The target was a toxin of the RelE/ParE family, from a type II toxin-antitoxin system of the Telluria group, possibly just one domain of the protein. The site combined a largely hydrophobic helical surface, interspersed with acidic and amide side chains, with the strand at the N-terminus.

Target sequence: MVRWSLAAAKLLAQTLEHIDTQDPGTALIIMQRVQSALDLIVLHPALGTPTTRPGIRWFAIPKTGHLIEYRAGKTGITVTRWARQARRRKG

Starting nanobody: QVQLVESGGGLVQAGDSLRLSCAASGRGSLFSAMGWFRQAPGKERERVASINFLEGTTDYADSVKGRFTISRDNAKRTLYLQMNTLKPEDTAVYYCAAKSLTGEYYWGQGTQVTVSS

Predicted structure:
């Protein structure tokens, strides 16, 4: 089972709506990749990389430029954050 | 301009199976949830089955558990309802419904299912 915090769900929705206004096909593809990643994480909760917060891991969702943070529990995972992957820039 | 179009209804005998389809089209047809509802003559519309795509949860009304299965084909934006072991009390107009990522609700026009004894 996958649960989403309100904050994470809102950020995902904002991201997909923004993308959908410019390229509707891409927004659907990204949503599908998010769903596929979550299916995998439910089966393998330790797949993500540990963070400095106890019990919270992150996972970069392939080909989306975004990552999730999640907490694994006994009955499933809770997605706690949706964020862009950090980019290194030289200014 | 999201459109939901149901199909697959008809007249069947008790014990038969039917598969309903709901094709989603139009700009903005990204949904956080989809479901099937039904309304028999003189009764209030009731939820039959739903999928929440963000949470990966599926819910069924008690009266259809074990007989009906909801599923989705994401590539085709199509929602299905497999209805097995149909009973006369399943007779109703069946509606597809969807909730957008921004919280808007959309409804199809419905498809009639009639189960004779």
């Amino acid at each position: 089972m996958v649960r989403w915090s309100l904050a994470a769900a809102k950020l995902l929705a904002q991201t997909l709506e923004h993308i959908d206004t410019q390229d509707p096909g891409t927004a659907l593809i990204i949503m599908q990749r998010v769903q596929s990643a979550l299916d995998l994480i439910v089966l393998h909760p330790a797949l993500g990389t540990p963070t400095t917060r106890p019990g919270i891991r992150w996972f970069a969702i392939p080909k989306t430029g975004h990552l999730i943070e999640y907490r694994a529990g006994k009955t499933g995972i809770t997605v706690t954050r949706w964020a862009r992957q950090a980019r290194r820039r030289k200014g | 301009q999201v459109q939901l179009v149901e199909s697959g209804g008809g007249l069947v005998q008790a014990g038969d199976s039917l598969r309903l389809s709901c094709a989603a089209s139009g700009r903005g047809s990204l949904f956080s949830a989809m479901g099937w509802f039904r309304q028999a003559p003189g009764k209030e519309r009731e939820r039959v089955a739903s999928i929440n795509f963000l949470e990966g949860t599926t819910d069924y009304a008690d009266s259809v558990k074990g007989r009906f299965t909801i599923s989705r084909d994401n590539a085709k934006r199509t929602l299905y309802l497999q209805m097995n072991t149909l009973k006369p009390e399943d007779t109703a107009v069946y509606y597809c419904a969807a909730k957008s990522l921004t919280g808007e609700y959309y409804w199809g026009q419905g498809t009639q299912v009639t189960v004779s004894s």

Numbering runs sequentially along each chain, not by an antibody scheme. All structures and binding effects here were predicted by computation, and none was measured.

The first variant carried S32W in CDR1. The starting nanobody had no reliable pose, so Ser32 had no assignable partners. With S32W, the predicted hold on the target tightened. A defined pose emerged, with the indole against the target's Trp4 and Ala9, probably supplying a nonpolar anchor that serine could not. This variant became the incumbent, the design to build on and compare against.

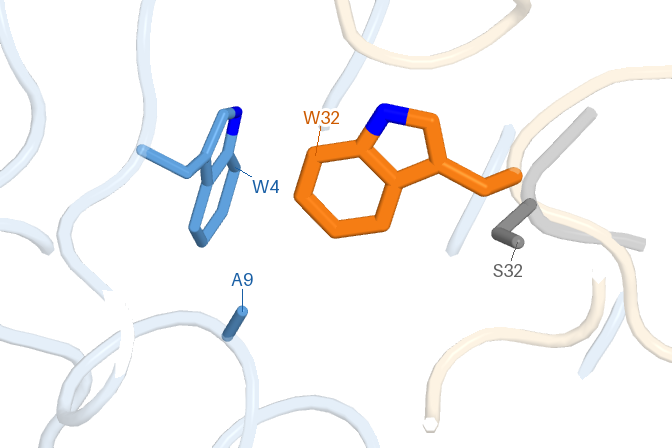
S32W beside the target's Trp4 and Ala9, with the old side chain gray, the new one orange and target residues blue. These views use one predicted model apiece and draw its polar contacts as dashes; the text goes by what most predictions agree on, which may be fewer bonds.

Next came F31Y in CDR1 with L101G in CDR3. Phe31 had grazed the target's Met31, while Leu101 lay against Ala13 and Leu16. Under this pair, predicted affinity fell, and the pose became uncertain. Stripping away leucine's packing was a plausible cause, though the added hydroxyl could also have contributed.

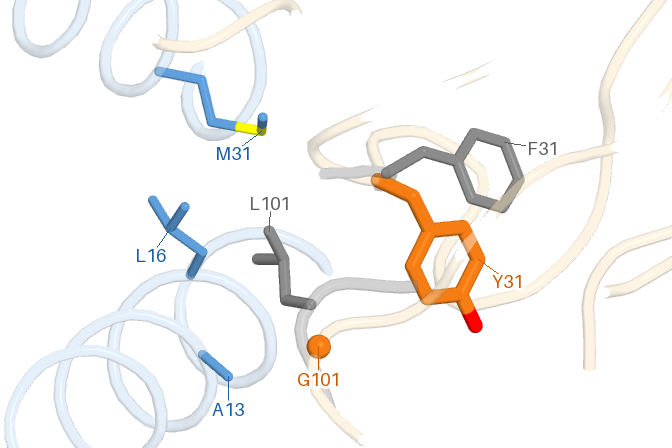
L101G and F31Y laid onto the earlier pose, near the target's Ala13, Leu16 and Met31.

L30M altered a CDR1 leucine nestled among the target's Leu16, Asp20, Ala27, Leu28 and Met31. The modelled complex bound less tightly than the incumbent and had no dependable pose. Methionine is also hydrophobic, so its flexibility or shape may have been the difficulty.

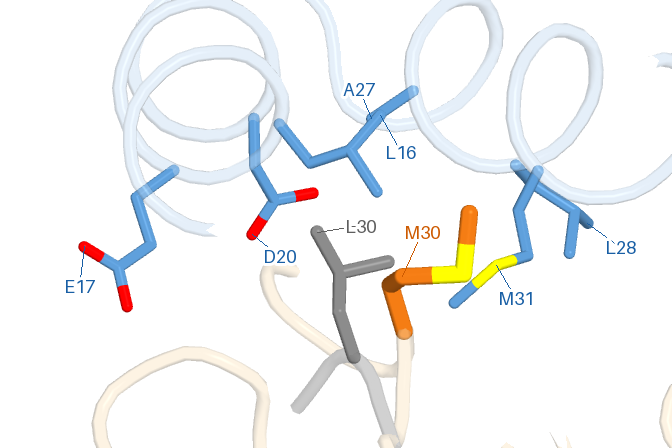
L30M among the target's Leu16, Asp20, Ala27, Leu28 and Met31.

L30R changed the same leucine, together with L54M in CDR2, where Leu54 had rested on the target's Leu12 and Met31. The computed verdict was a large loss, with no trustworthy placement. A charge amid mostly nonpolar neighbours may have been costly despite the nearby Asp20, but the two effects could not be separated.

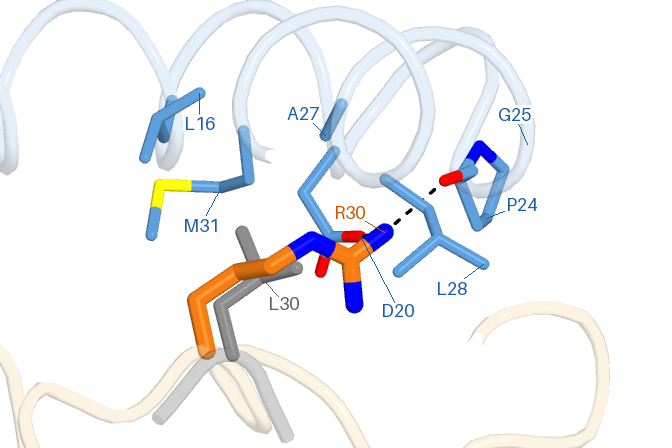
L30R near the target's Leu16, Asp20, Leu28 and Met31.

F53Q replaced a CDR2 phenylalanine whose backbone hydrogen-bonded to the target's Gln35. The predicted hold loosened, and the pose was no longer secure. Glutamine has the same backbone groups, so that bond did not explain the result; the ring may have supported the loop's conformation.

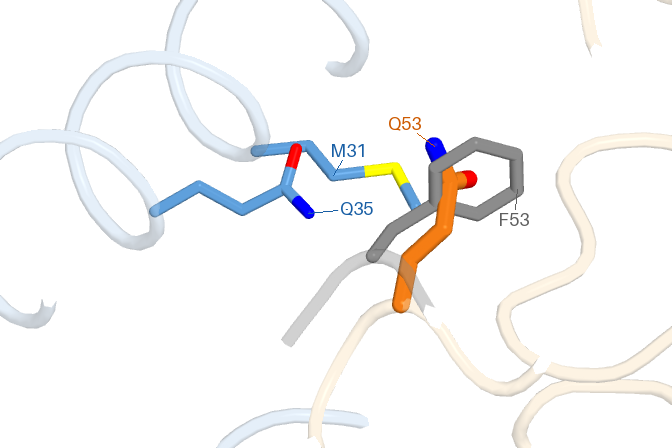
F53Q beside the target's Met31 and Gln35.

F31L exchanged the ring that brushed the target's Met31 for a smaller aliphatic group. Computed affinity moved downward, without a convincing pose. So marginal a contact hardly accounted for this, and Phe31 perhaps helped organize CDR1 itself.

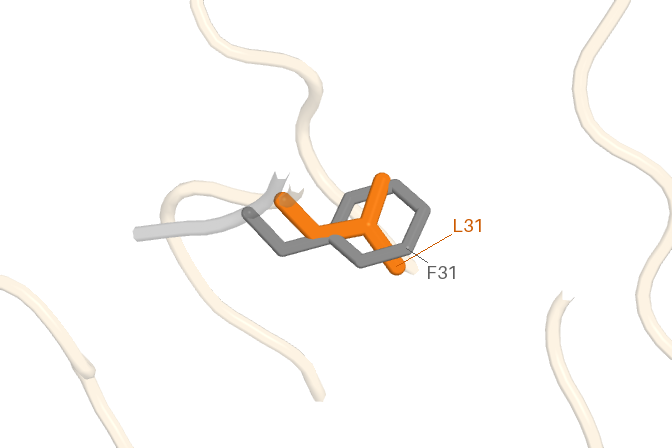
F31L, with no target residue close enough to be drawn.

L30E and L54F then changed both the leucine by the target's Leu16 and Asp20 and the one on Leu12 and Met31. This complex was predicted to bind far less tightly than the incumbent, and its geometry was unresolved. Glutamate could have repelled Asp20, and phenylalanine could have crowded its neighbours.

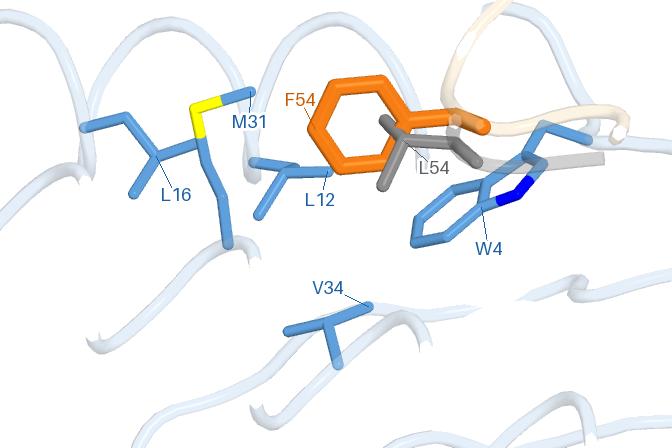
L54F among the target's Trp4, Leu12, Leu16, Met31 and Val34.

L30I was combined with F31L, altering the well-packed Leu30 and the peripheral Phe31. The prediction was a large loss, with no credible pose. Since F31L alone had cost less, isoleucine apparently added to the damage.

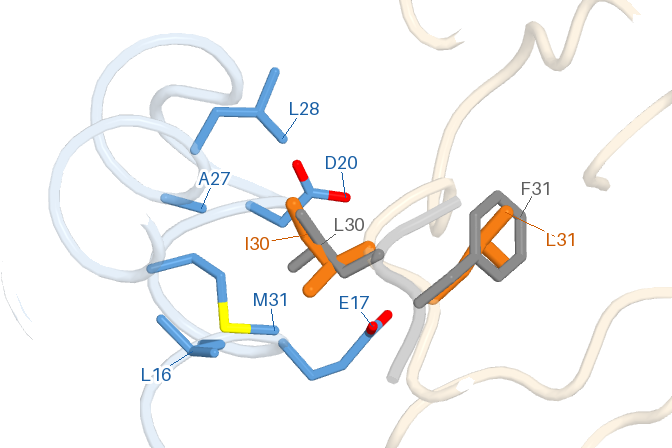
L30I and F31L, with the target's Leu16, Asp20, Leu28 and Met31.

F31R came with E55Y in CDR2. Phe31 had only skimmed the target's Met31, and Glu55 had leaned on Val2 in the N-terminal strand. With these substitutions, the modelled hold loosened sharply and the pose became doubtful. Either a charge replacing the CDR1 ring or extra bulk beside the strand might have been responsible.

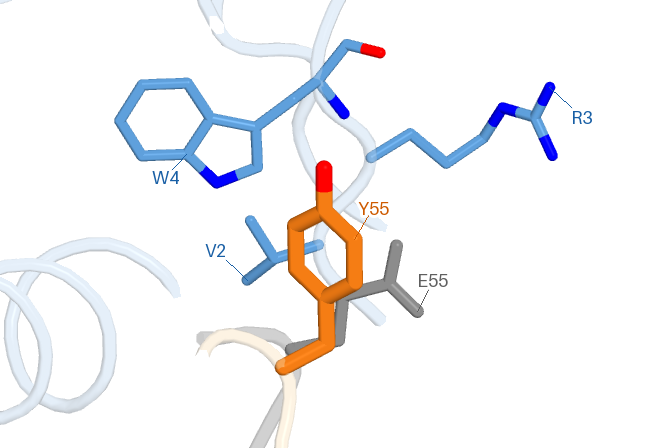
E55Y beside the target's Val2, Arg3 and Trp4.

L54Y put a phenol in place of the leucine on the target's Leu12 and Met31. Predicted affinity dropped, and no firm pose remained. This hydrophobic patch seemed to suit leucine's shape better than a larger, hydroxyl-bearing ring.

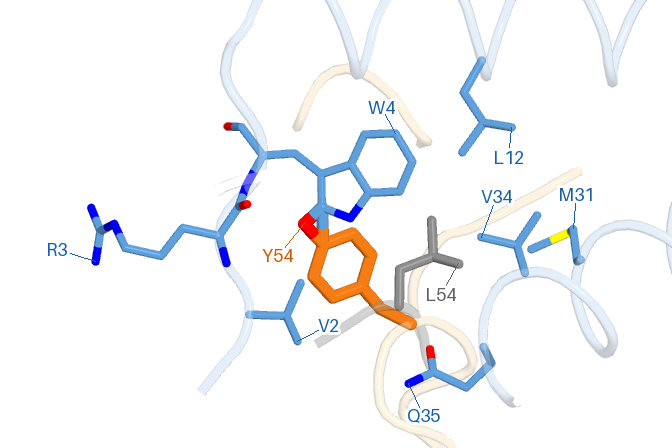
L54Y near the target's Trp4, Leu12, Met31 and Val34.

The following variant paired L54Y with E55Q, also neutralizing the glutamate against the target's Val2. The computed complex bound much less tightly than the incumbent and could not be placed reliably. The loss exceeded that of L54Y alone, suggesting that the carboxylate mattered, conceivably through attraction to the target's Arg3, although no salt bridge had been identified.

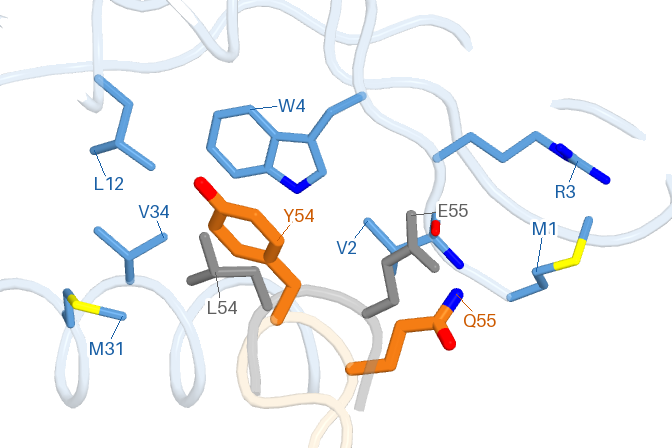
L54Y and E55Q laid onto the earlier pose, near the target's Val2, Arg3, Trp4 and Leu12.

L30I was then tried alone, at the position contacting the target's Leu16, Asp20, Ala27, Leu28 and Met31. The predicted verdict was a loss, with the pose unsettled. Isoleucine matches leucine in size but branches nearer the backbone, which pointed to shape mattering as well as hydrophobicity.

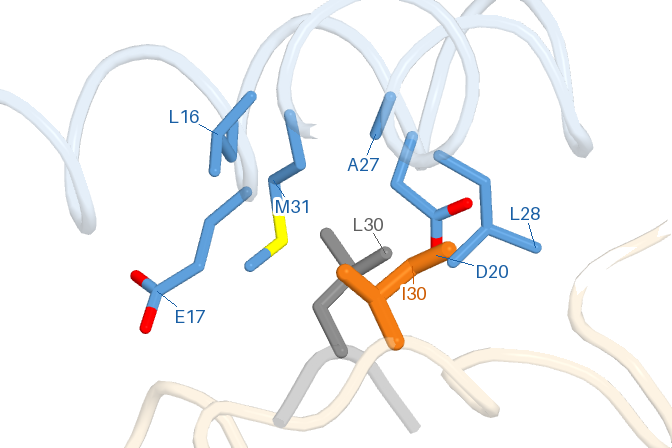
L30I among the target's Leu16, Asp20, Ala27, Leu28 and Met31.

E55G removed the side chain resting on the target's Val2. The computed hold weakened, leaving no clear pose. Glycine gave up both packing and charge, and may also have made CDR2 too flexible.

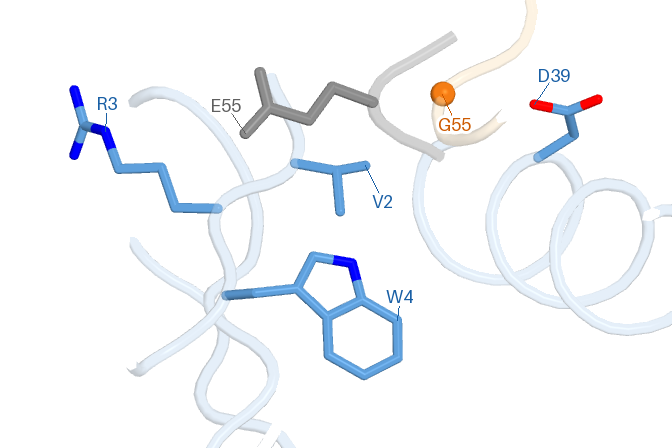
E55G near the target's Val2, Arg3, Trp4 and Asp39.

G56L added a side chain in CDR2 where glycine had made only glancing contact with the target's Gln35. Under G56L, predicted affinity rose sharply. The leucine settled against Val2, Leu38 and Asp39, apparently covering surface that had been left vacant. The binder's Leu54 also gained packing on Trp4, and Glu55 formed a backbone-to-backbone hydrogen bond with Val2, although Leu30 lost contact with the target's Met31. This variant, carrying S32W and G56L, became the incumbent.

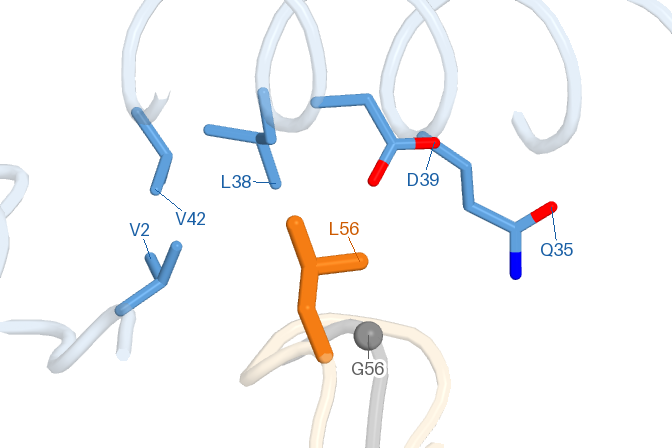
G56L among the target's Val2, Gln35, Leu38, Asp39 and Val42.

R27K and L30Y were introduced together in CDR1. Arg27 had brushed the target's Asp20 and Thr21, and Leu30 now lay on Leu16, Asp20, Ala27 and Leu28. The modelled complex bound more tightly than the incumbent and replaced it. Both new residues kept their predecessors' partners. Elsewhere, the binder's Leu101 traded Leu16 for Leu12, and Trp32 lost Ala9. Tyrosine's broad ring may have covered the helical surface better, but neither substitution was tested alone.

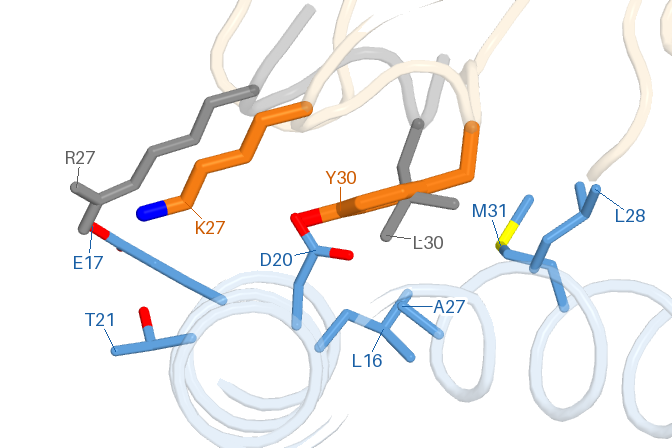
L30Y and R27K near the target's Leu16, Asp20, Thr21, Ala27 and Leu28.

G28S and F31W followed. The backbone of Gly28 had hydrogen-bonded to the target's Asp20, while Phe31 still only grazed Met31. The computed verdict was a loss. Ser28 made little contact with Asp20 and lacked the hydrogen bond, the new tryptophan gained nothing, and Tyr30 slipped off the target's Leu28. Either substitution could have distorted the loop.

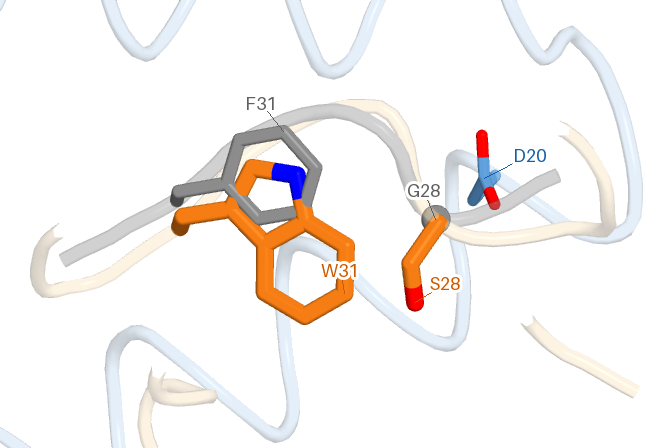
G28S and F31W, with the target's Asp20.

Y30H put a smaller, more polar ring where tyrosine had covered the target's Leu16, Asp20, Ala27 and Leu28. The predicted hold loosened greatly. Histidine hydrogen-bonded to Asp20 and kept Ala27 and Leu28, but no longer packed on Leu16. The binder's Leu101 shifted from Leu12 back to Leu16, and Trp32 regained Ala9. The new hydrogen bond apparently could not repay the lost nonpolar coverage.

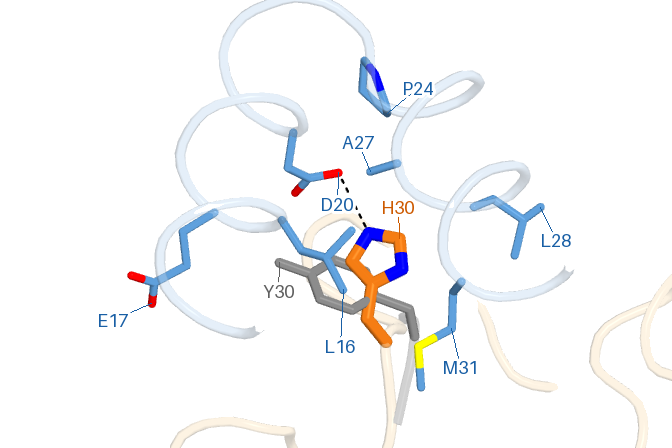
Y30H among the target's Leu16, Asp20, Ala27 and Leu28.

Y30F removed the hydroxyl from that same tyrosine, and L54V shortened a leucine that by now packed on the target's Trp4, Leu12 and Met31, with a backbone hydrogen bond to Trp4. Computed affinity fell steeply, and the pose could not be trusted. Valine may have been too short to span those residues, but a role for the hydroxyl could not be excluded.

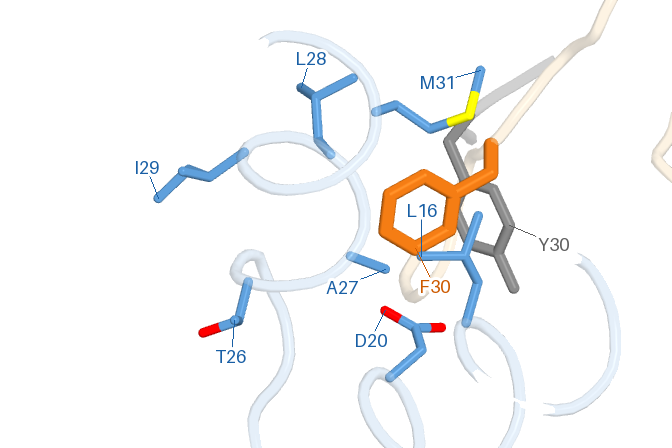
Y30F laid onto the earlier pose, near the target's Leu16, Asp20, Ala27 and Leu28.

The best design overall carried R27K, L30Y, S32W and G56L. It was predicted to bind far better than the starting nanobody, with a well-defined interface.

Final nanobody: QVQLVESGGGLVQAGDSLRLSCAASGKGSYFWAMGWFRQAPGKERERVASINFLELTTDYADSVKGRFTISRDNAKRTLYLQMNTLKPEDTAVYYCAAKSLTGEYYWGQGTQVTVSS

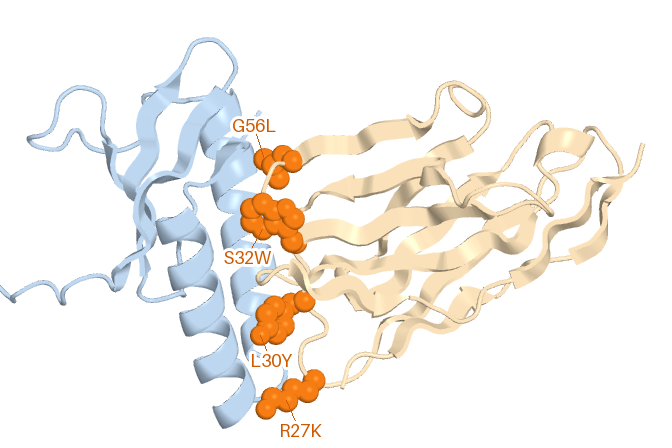
The final complex, target pale blue and binder pale orange, with side chains that differ from the start as orange spheres.

The predictions favored hydrophobic side chains of particular shapes, supported by backbone hydrogen bonds. In CDR2, that meant Leu54 on the target's Trp4, Leu12 and Met31, Leu56 on Val2, Leu38 and Asp39, and Phe53 on Gln35, with the backbones of Leu54 and Glu55 bonded to the N-terminal strand. In CDR1, it meant Trp32 on Trp4, Tyr30 across Leu16, Asp20, Ala27 and Leu28, and Gly28 bonded to Asp20. Leu101 of CDR3 covered Leu12 and Ala13. The framework's Arg72, Asn74 and Arg77 met the target's Gln35, Gln32 and Leu28 respectively, though they were never varied.

The models argued against methionine, isoleucine or histidine at binder position 30, tyrosine at 54, and giving up Phe31, Phe53 or Glu55. Charges at 30, other replacements at 54, serine at 28 and glycine at 101 also fared poorly, but only in combinations, so those warnings were less certain.